The target is a bacterial enzyme, 2,3,4,5-tetrahydropyridine-2,6-dicarboxylate N-acetyltransferase. The site addressed here is a long surface made mostly of loops, with strands and a helical segment toward one end.

Target sequence: MLDYDNIPARIEPGAIIRDQVVIGQNAVIMMGATINIGAEIGEASMIDMGAVLGGRALVGKHSHIGANAVLAGVVEPASAQPVRVGDNVLVGAGAVIIEGVQVGDNAVVAAGAIVTDDVPANTVVAGVPAKVIKTLDDQTKSKTALVDALRQLD

The binder is a 63-residue minibinder with two helices joined by a loop.

Starting sequence: GYTEEELELMELFAEASEEFDEAEREIGREYEENGDVSDEALETLFEFKSNYQDLFYRLFFAQ

A model of the two together, with the target as the first chain:
């Protein structure tokens, strides 16, 4: 069995990665994704097909940026707040995170949502514009974390 | 060409991709109908996301 611990990041053919990008171990950048200048992607996060991380966008650890999702970029001024997606976040397919938005840990952004305001940790947001529709409880988070931990141990 | 094992993994990955997409659509349907999302739909979403990711890793690291 292949040991997936300590694998460098995998960058699929067709991904476009600009200067100053930092990509953590075990991260995956899938086909056709575009990672703009200064973006950072934490350990074990997956940037799915066709997703766009705008300039200086930040993605934490163990997060999933869905197919064709967009994190808006900010390059100037240097003091401008980039989009941040925390740890263990699912940004659903086709969602758009507007410039400067902070998405807290363990959040779920539903597919197709347009997120114009910060997303609290441990919540589900949906719609256009996105709004909080649910707060995740400890049991749901524990189930997801346990499944991921078992896969990491293989 | 691809081995039989590789073709099987590709089929499983395609199925996992469809399941993950459907779990995401179910979140949308529950929101439209109820203004809320069930724990069951979220658990399914998380499980199918994890399976999709796992099959992606197996497909690209299969021996």
């Amino acid at each position: 069995m292949l040991d997936y611990d300590n694998i460098p990041a995998r960058i699929e053919p067709g991904a476009i990665i600009r200067d100053q990008v930092v990509i953590g171990q075990n991260a995956v950048i899938m086909m056709g994704a575009t990672i703009n200048i200064g973006a950072e992607i934490g350990e074990a996060s997956m940037i799915d097909m066709g997703a766009v991380l705008g300039g200086r966008a930040l993605v934490g650890k163990h997060s999933h940026i869905g197919a064709n999702a967009v994190l808006a970029g900010v390059v100037e001024p240097a003091s401008a707040q980039p989009v941040r997606v925390g740890d263990n976040v699912l940004v659903g397919a086709g969602a758009v995170i507007i410039e400067g938005v902070q998405v807290g840990d363990n959040a779920v952004v539903a597919a197709g949502a347009i997120v114009t305001d910060d997303v609290p940790a441990n919540t589900v947001v949906a719609g256009v514009p996105a709004k909080v529709i649910k707060t995740l409880d400890d049991q749901t988070k524990s189930k997801t974390a346990l499944v991921d931990a078992l896969r990491q141990l293989d | 060409g691809y081995t039989e094992e590789e073709l099987e993994l590709m089929e499983l990955f395609a199925e996992a991709s469809e399941e993950f997409d459907e779990a995401e659509r179910e979140i949308g349907r529950e929101y439209e109908e109820n203004g809320d999302v069930s724990d069951e739909a979220l658990e399914t979403l998380f499980e199918f996301k994890s399976n999709y990711q796992d099959l992606f890793y197996r497909l690209f690291f299969a021996q």

All structures and binding effects described here are computed estimates, and only experiments could confirm them. Each candidate makes one mutation in the working design, the best binder so far, and the mutation is carried forward only if the candidate ranks better.

## Candidate 1

What happens when the binder changes from E to Q at position 24?

The candidate ranks worse. E24, in the first helix, hydrogen bonds to the backbone of target A93 and rests against target A111. Glutamine keeps the bond but loses the packing, and binder F61 loses touch with target L2. Preserving the hydrogen bond alone is apparently not enough.

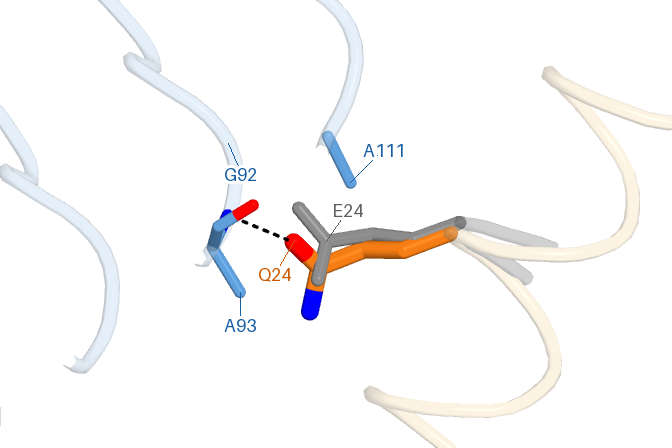
E to Q at binder position 24, with the old side chain gray, the new one orange, and target G92, A93 and A111 blue. In every panel, a dashed line is a polar contact in that particular model; a bond that most other predictions lack is treated as absent in the text.

## Candidate 2

How does V to W at position 37 fare?

It scores far below the working design. V37, in the binder's loop, nestles against target I133 and K134, and its backbone hydrogen bonds to K134. With tryptophan, the binder cannot be placed reliably. The large ring may not fit where the loop approaches the target strand so closely.

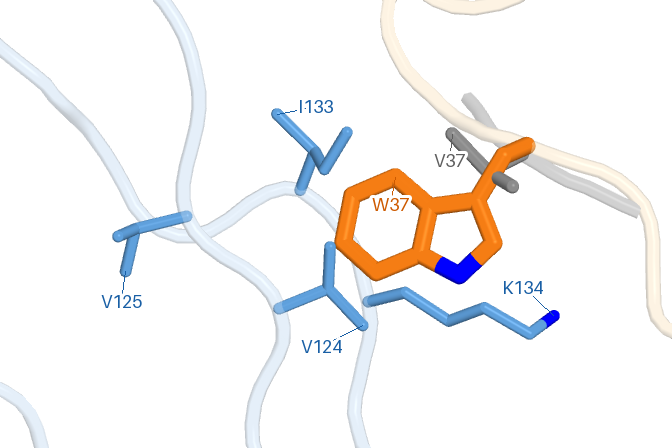
V to W at binder position 37, overlaid on the working design's pose, with target V124, I133 and K134.

## Candidate 3

What does F to E at position 46 do?

It is predicted to destabilize the complex greatly. F46, in the binder's second helix, lies against target V108, T140 and T144, whereas the glutamate variant has no dependable bound arrangement. A likely cause is the cost of putting a charge against surface that a nonpolar ring covers well.

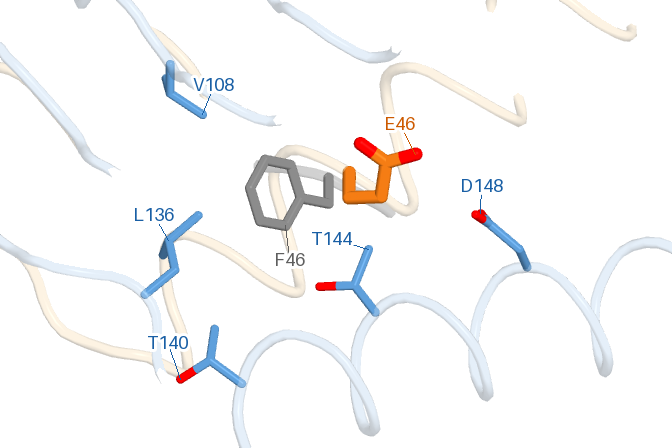
F to E at binder position 46, beside target V108, L136, T140 and T144.

## Candidate 4

Where does L to M at position 45 rank?

It ranks worse than the working design. Both side chains reach from the second helix to target L90, so the contacts do not explain the loss. Branched leucine may simply fit more snugly than the longer, more flexible methionine.

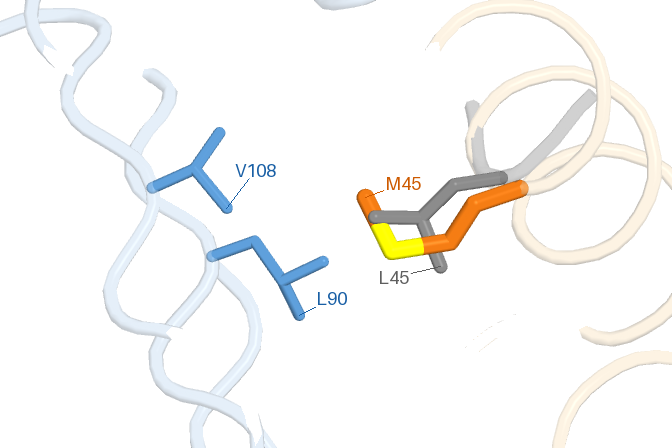
L to M at binder position 45, with target L90 and V108.

## Candidate 5

How does the interface respond to E to M at position 24?

The modelled interface deteriorates sharply, and no trustworthy pose emerges. Methionine cannot reproduce glutamate's hydrogen bond to the backbone of target A93. Since glutamine keeps that bond and costs less, polarity seems important here, with the carboxylate suiting the site best.

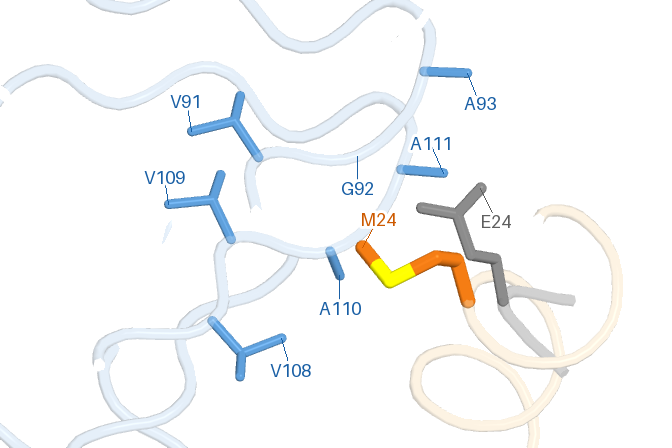
E to M at binder position 24, near target G92, A93, A110 and A111.

## Candidate 6

What follows from L to F at position 45?

By the model, this candidate is much less likely to bind. Leucine's contact with target L90 gives way to an uncertain placement of the whole binder. Together with the methionine result, this suggests a space that selects for shape as well as hydrophobicity, with little room for a rigid ring.

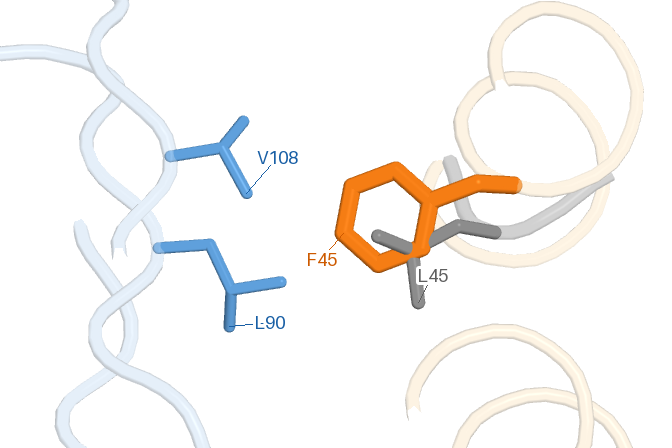
L to F at binder position 45, alongside target L90 and V108.

## Candidate 7

How does Y to W at position 57 compare?

It ranks about the same, so tyrosine stays. Y57, late in the binder's second helix, touches target Y4 and V28 and hydrogen bonds to the backbone of target N26. Tryptophan gives up the bond but spreads over target Y4, I7, N26 and V28, while binder D54 leaves target R151. Broader packing may offset the losses.

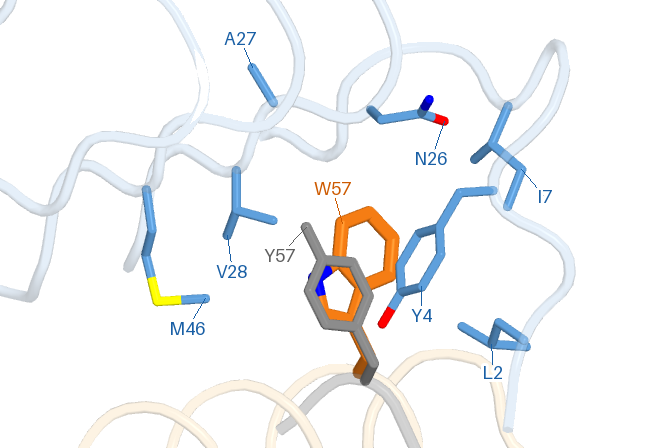
Y to W at binder position 57, among target Y4, I7, N26 and V28.

## Candidate 8

What is the effect of K to N at position 49?

The modelled interface improves, and this becomes the working design. K49, midway along the binder's second helix, leans on target H64 and L90. Asparagine instead hydrogen bonds to H64, while binder Q53 loses its own bond to that histidine and binder F61 loses target L2. A short, neutral amide may suit the histidine better than a long, charged chain.

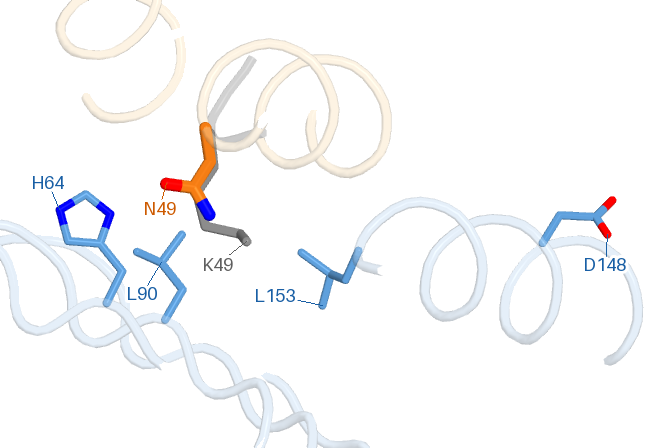
K to N at binder position 49, with target H64 and L90.

## Candidate 9

How does Y to L at position 31 score?

It scores below the working design. At the end of the binder's first helix, Y31 covers target A126, G127 and I133. Leucine reaches only A126 and I133, and binder V37 no longer packs against target K134. The broad ring probably covers this patch better and may help seat the neighbouring loop.

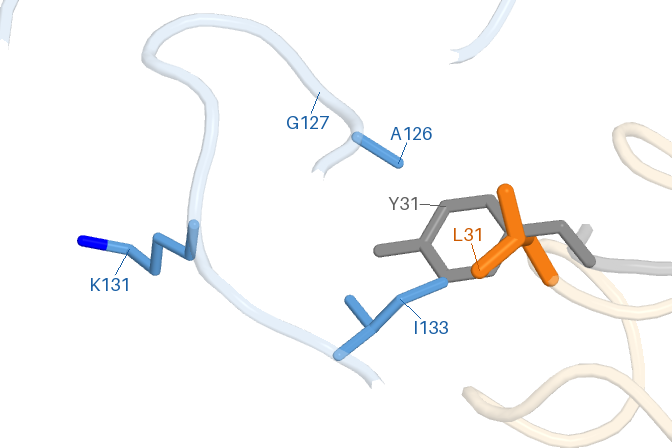
Y to L at binder position 31, near target A126, G127, K131 and I133.

## Candidate 10

What comes of F to L at position 56?

The mutation is predicted to destabilize the complex. F56, in the binder's second helix, spans target R10, E12, V28, M30 and M46, but leucine retains only the methionines. Binder F60 gains target M30 and binder F61 gains target V28, yet these contacts apparently cannot replace the ring's reach.

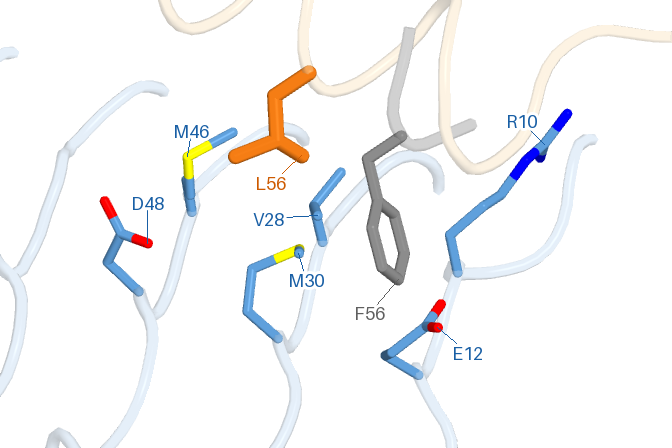
F to L at binder position 56, with target R10, E12, V28, M30 and M46.

## Candidate 11

Where does F to I at position 61 leave the binder?

It is less likely to bind, by the model. In the working design, F61 sits near the end of the second helix and meets target Y4, I7, R10 and N26. Isoleucine touches only R10, suggesting that it is too short to bridge these target loops.

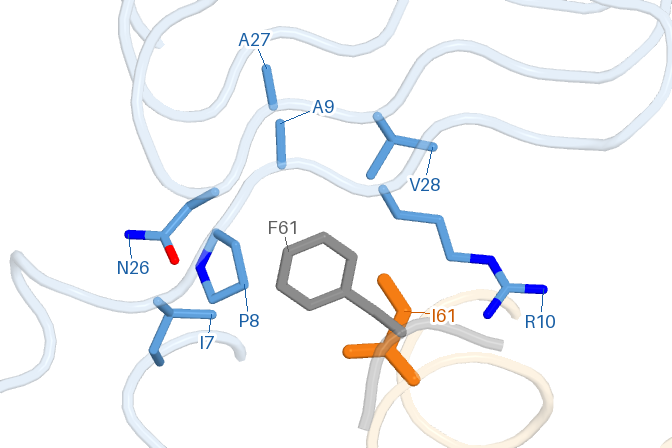
F to I at binder position 61, beside target I7, R10 and N26.

## Candidate 12

What happens with F to G at position 46?

The candidate ranks far worse. The ring's contact with target V108 disappears, and glycine merely grazes target K143 and T144. Binder V37 also loses its packing against target K134, and binder D39 comes near the similarly charged target D137. Glycine probably leaves a gap and may loosen the helix. As with glutamate, removing the nonpolar ring is costly.

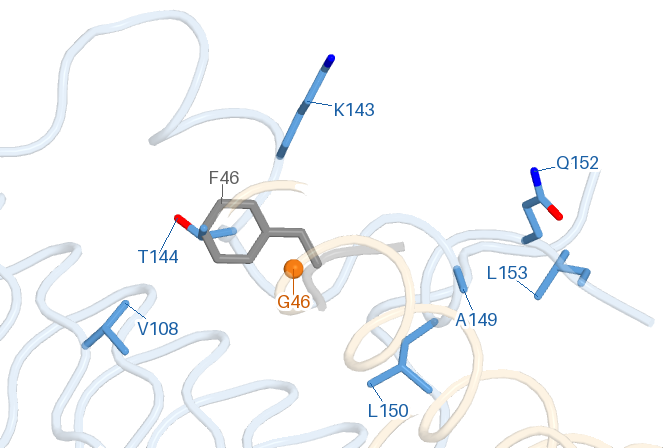
F to G at binder position 46, with target V108, K143 and T144.

## Candidate 13

How does F to P at position 20 affect the complex?

The predicted destabilization is large. F20, in the binder's first helix, rests on target H64 and L90, and the proline variant yields no reliable complex. Proline removes the aromatic ring and lacks the backbone NH that a helix needs for hydrogen bonding, so both packing and folding may suffer.

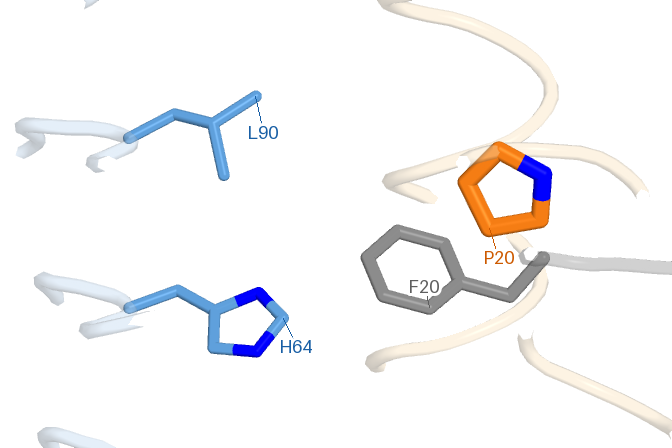
F to P at binder position 20, next to target H64 and L90.

## Candidate 14

What does F to W at position 13 change?

The candidate scores above the working design and replaces it. F13, in the binder's first helix, has no consistent target contact, whereas tryptophan reaches target M30. The larger ring against methionine's nonpolar chain plausibly outweighs the accompanying loss of contact between binder F61 and target R10.

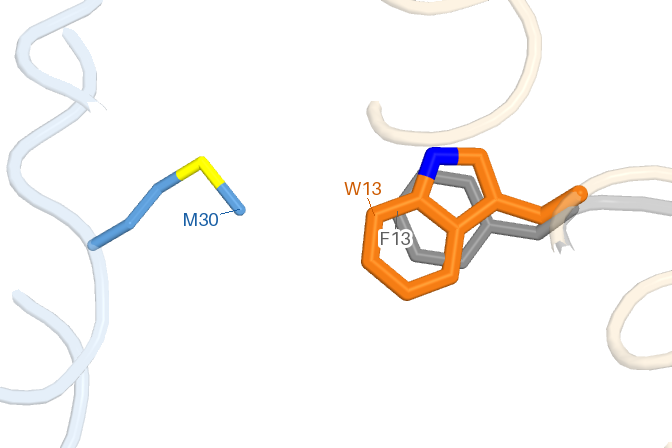
F to W at binder position 13, with target M30.

## Candidate 15

How does Y to H at position 57 fare?

It scores about level with the working design and is not kept. Tyrosine's packing against target Y4 and V28 and its bond to the backbone of target N26 give way to faint contact with N26 and V28. These losses do not explain a tie, but alongside the tryptophan result they suggest that tyrosine's particular contacts are dispensable.

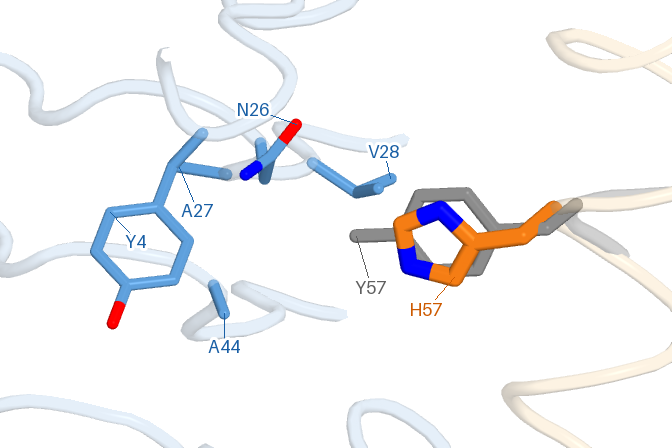
Y to H at binder position 57, near target Y4, N26 and V28.

## Candidate 16

What results from F to Q at position 56?

The modelled interface deteriorates. Glutamine keeps target V28 and M46 but loses target E12 and M30. Binder F61 picks up target R10 and V28, while binder E24 and Y52 lose their packing against target A111 and D48, respectively. With both leucine and glutamine falling short, this patch appears to favor a broad aromatic face.

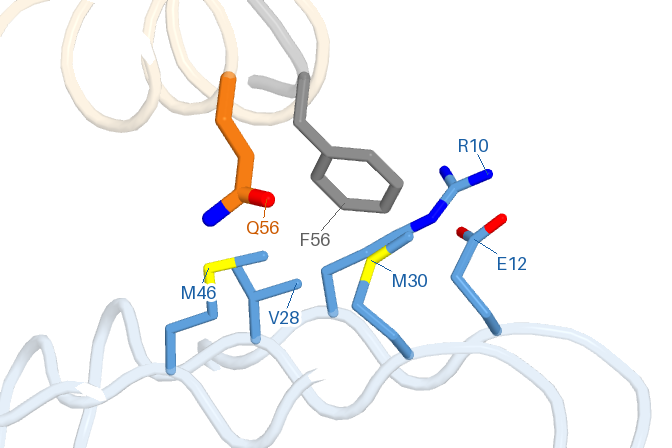
F to Q at binder position 56, among target R10, E12, V28, M30 and M46.

## Candidate 17

How does the complex respond to G to N at position 28?

The mutation is predicted to stabilize the complex and joins the working design. G28, in the binder's first helix, makes no lasting target contact. Asparagine hydrogen bonds to the backbone of target A111, although binder Y31 loses target G127. The new bond is a likely source of the gain, and replacing flexible glycine may also steady the helix.

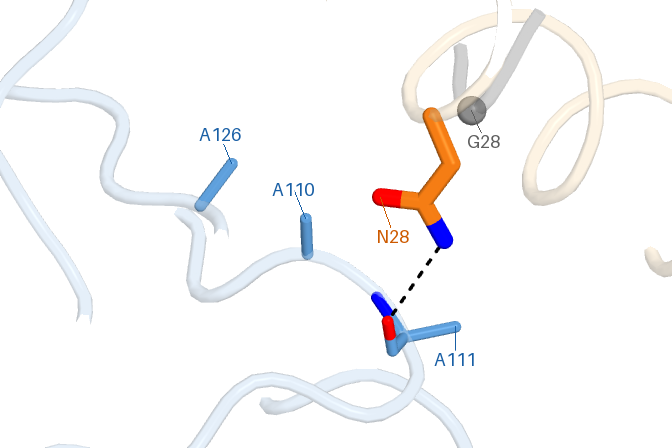
G to N at binder position 28, with target A110, A111 and A126.

## Candidate 18

Where does V to M at position 37 rank?

It ranks worse. The backbone bond to target K134 survives, but the side chain trades target I133 and K134 for target V124. A new salt bridge between binder D36 and target K134 does not make up the difference. As with tryptophan, a larger residue seems to seat the loop less well than compact valine.

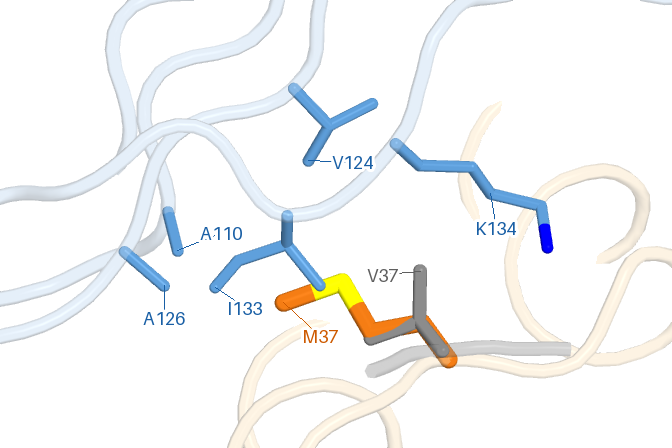
V to M at binder position 37, beside target V124, I133 and K134.

## Candidate 19

What does F to Y at position 60 do?

The ranking is essentially unchanged, and phenylalanine stays. Both rings, near the end of the second helix, lie against target R10, though tyrosine loses the backbone hydrogen bond to it. Binder F46 meanwhile exchanges target L136 for target K143. The retained ring contact may matter more than the lost bond or the added hydroxyl.

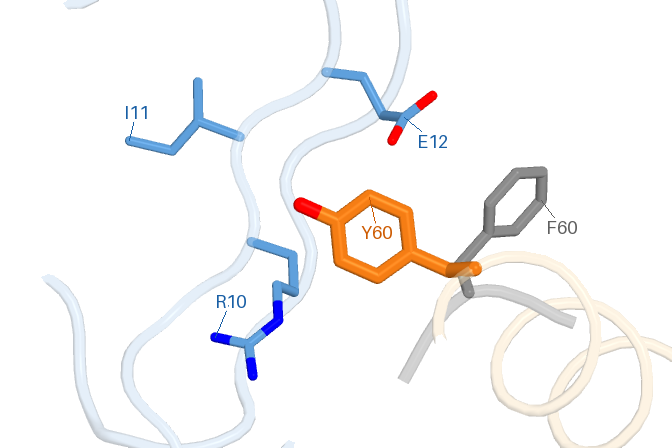
F to Y at binder position 60, with target R10, I11 and E12.

## The final design and what the target favors

The best design ranks far better than the start, and its interface is predicted with confidence. It carries K to N at position 49, F to W at position 13 and G to N at position 28.

Final sequence: GYTEEELELMELWAEASEEFDEAEREINREYEENGDVSDEALETLFEFNSNYQDLFYRLFFAQ

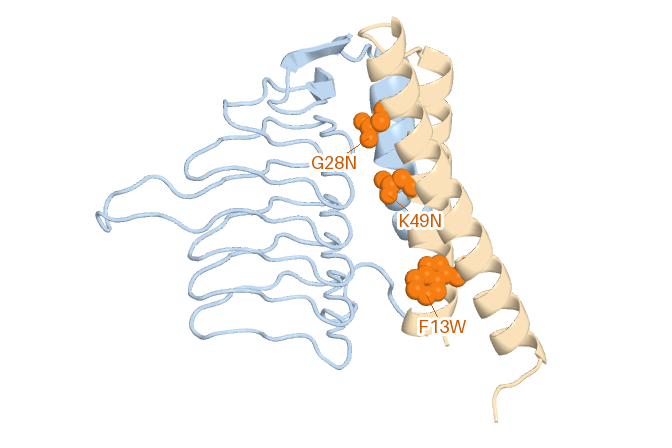
The whole final complex, with the target pale blue, the binder pale orange and the side chains that differ from the start as orange spheres.

The predictions favor a binder that lays aromatic rings along this extended site. At one end, binder W13 and F56 share target M30, F56 also covers target V28 and M46, and binder F61 meets target I7 and R10. Farther along, binder F20 rests on target H64 and L90, binder F46 on target V108 and the nearby helix, and binder Y31 on target A126 and I133. Branched aliphatic side chains are preferred at binder L45, against target L90, and at binder V37, against target I133 and K134.

Among these nonpolar contacts, the model favors well-placed polar groups: binder E24 and N28 bond to the target backbone at A93 and A111, and binder N49 bonds to target H64. Positions 57 and 60 accept the other rings tried, with no clear gain.

The predictions argue against longer or bulkier side chains at binder positions 37 and 45, giving up the rings at 31, 56 and 61, and replacing glutamate at 24. They strongly disfavor glutamate or glycine at 46 and proline within the first helix at 20.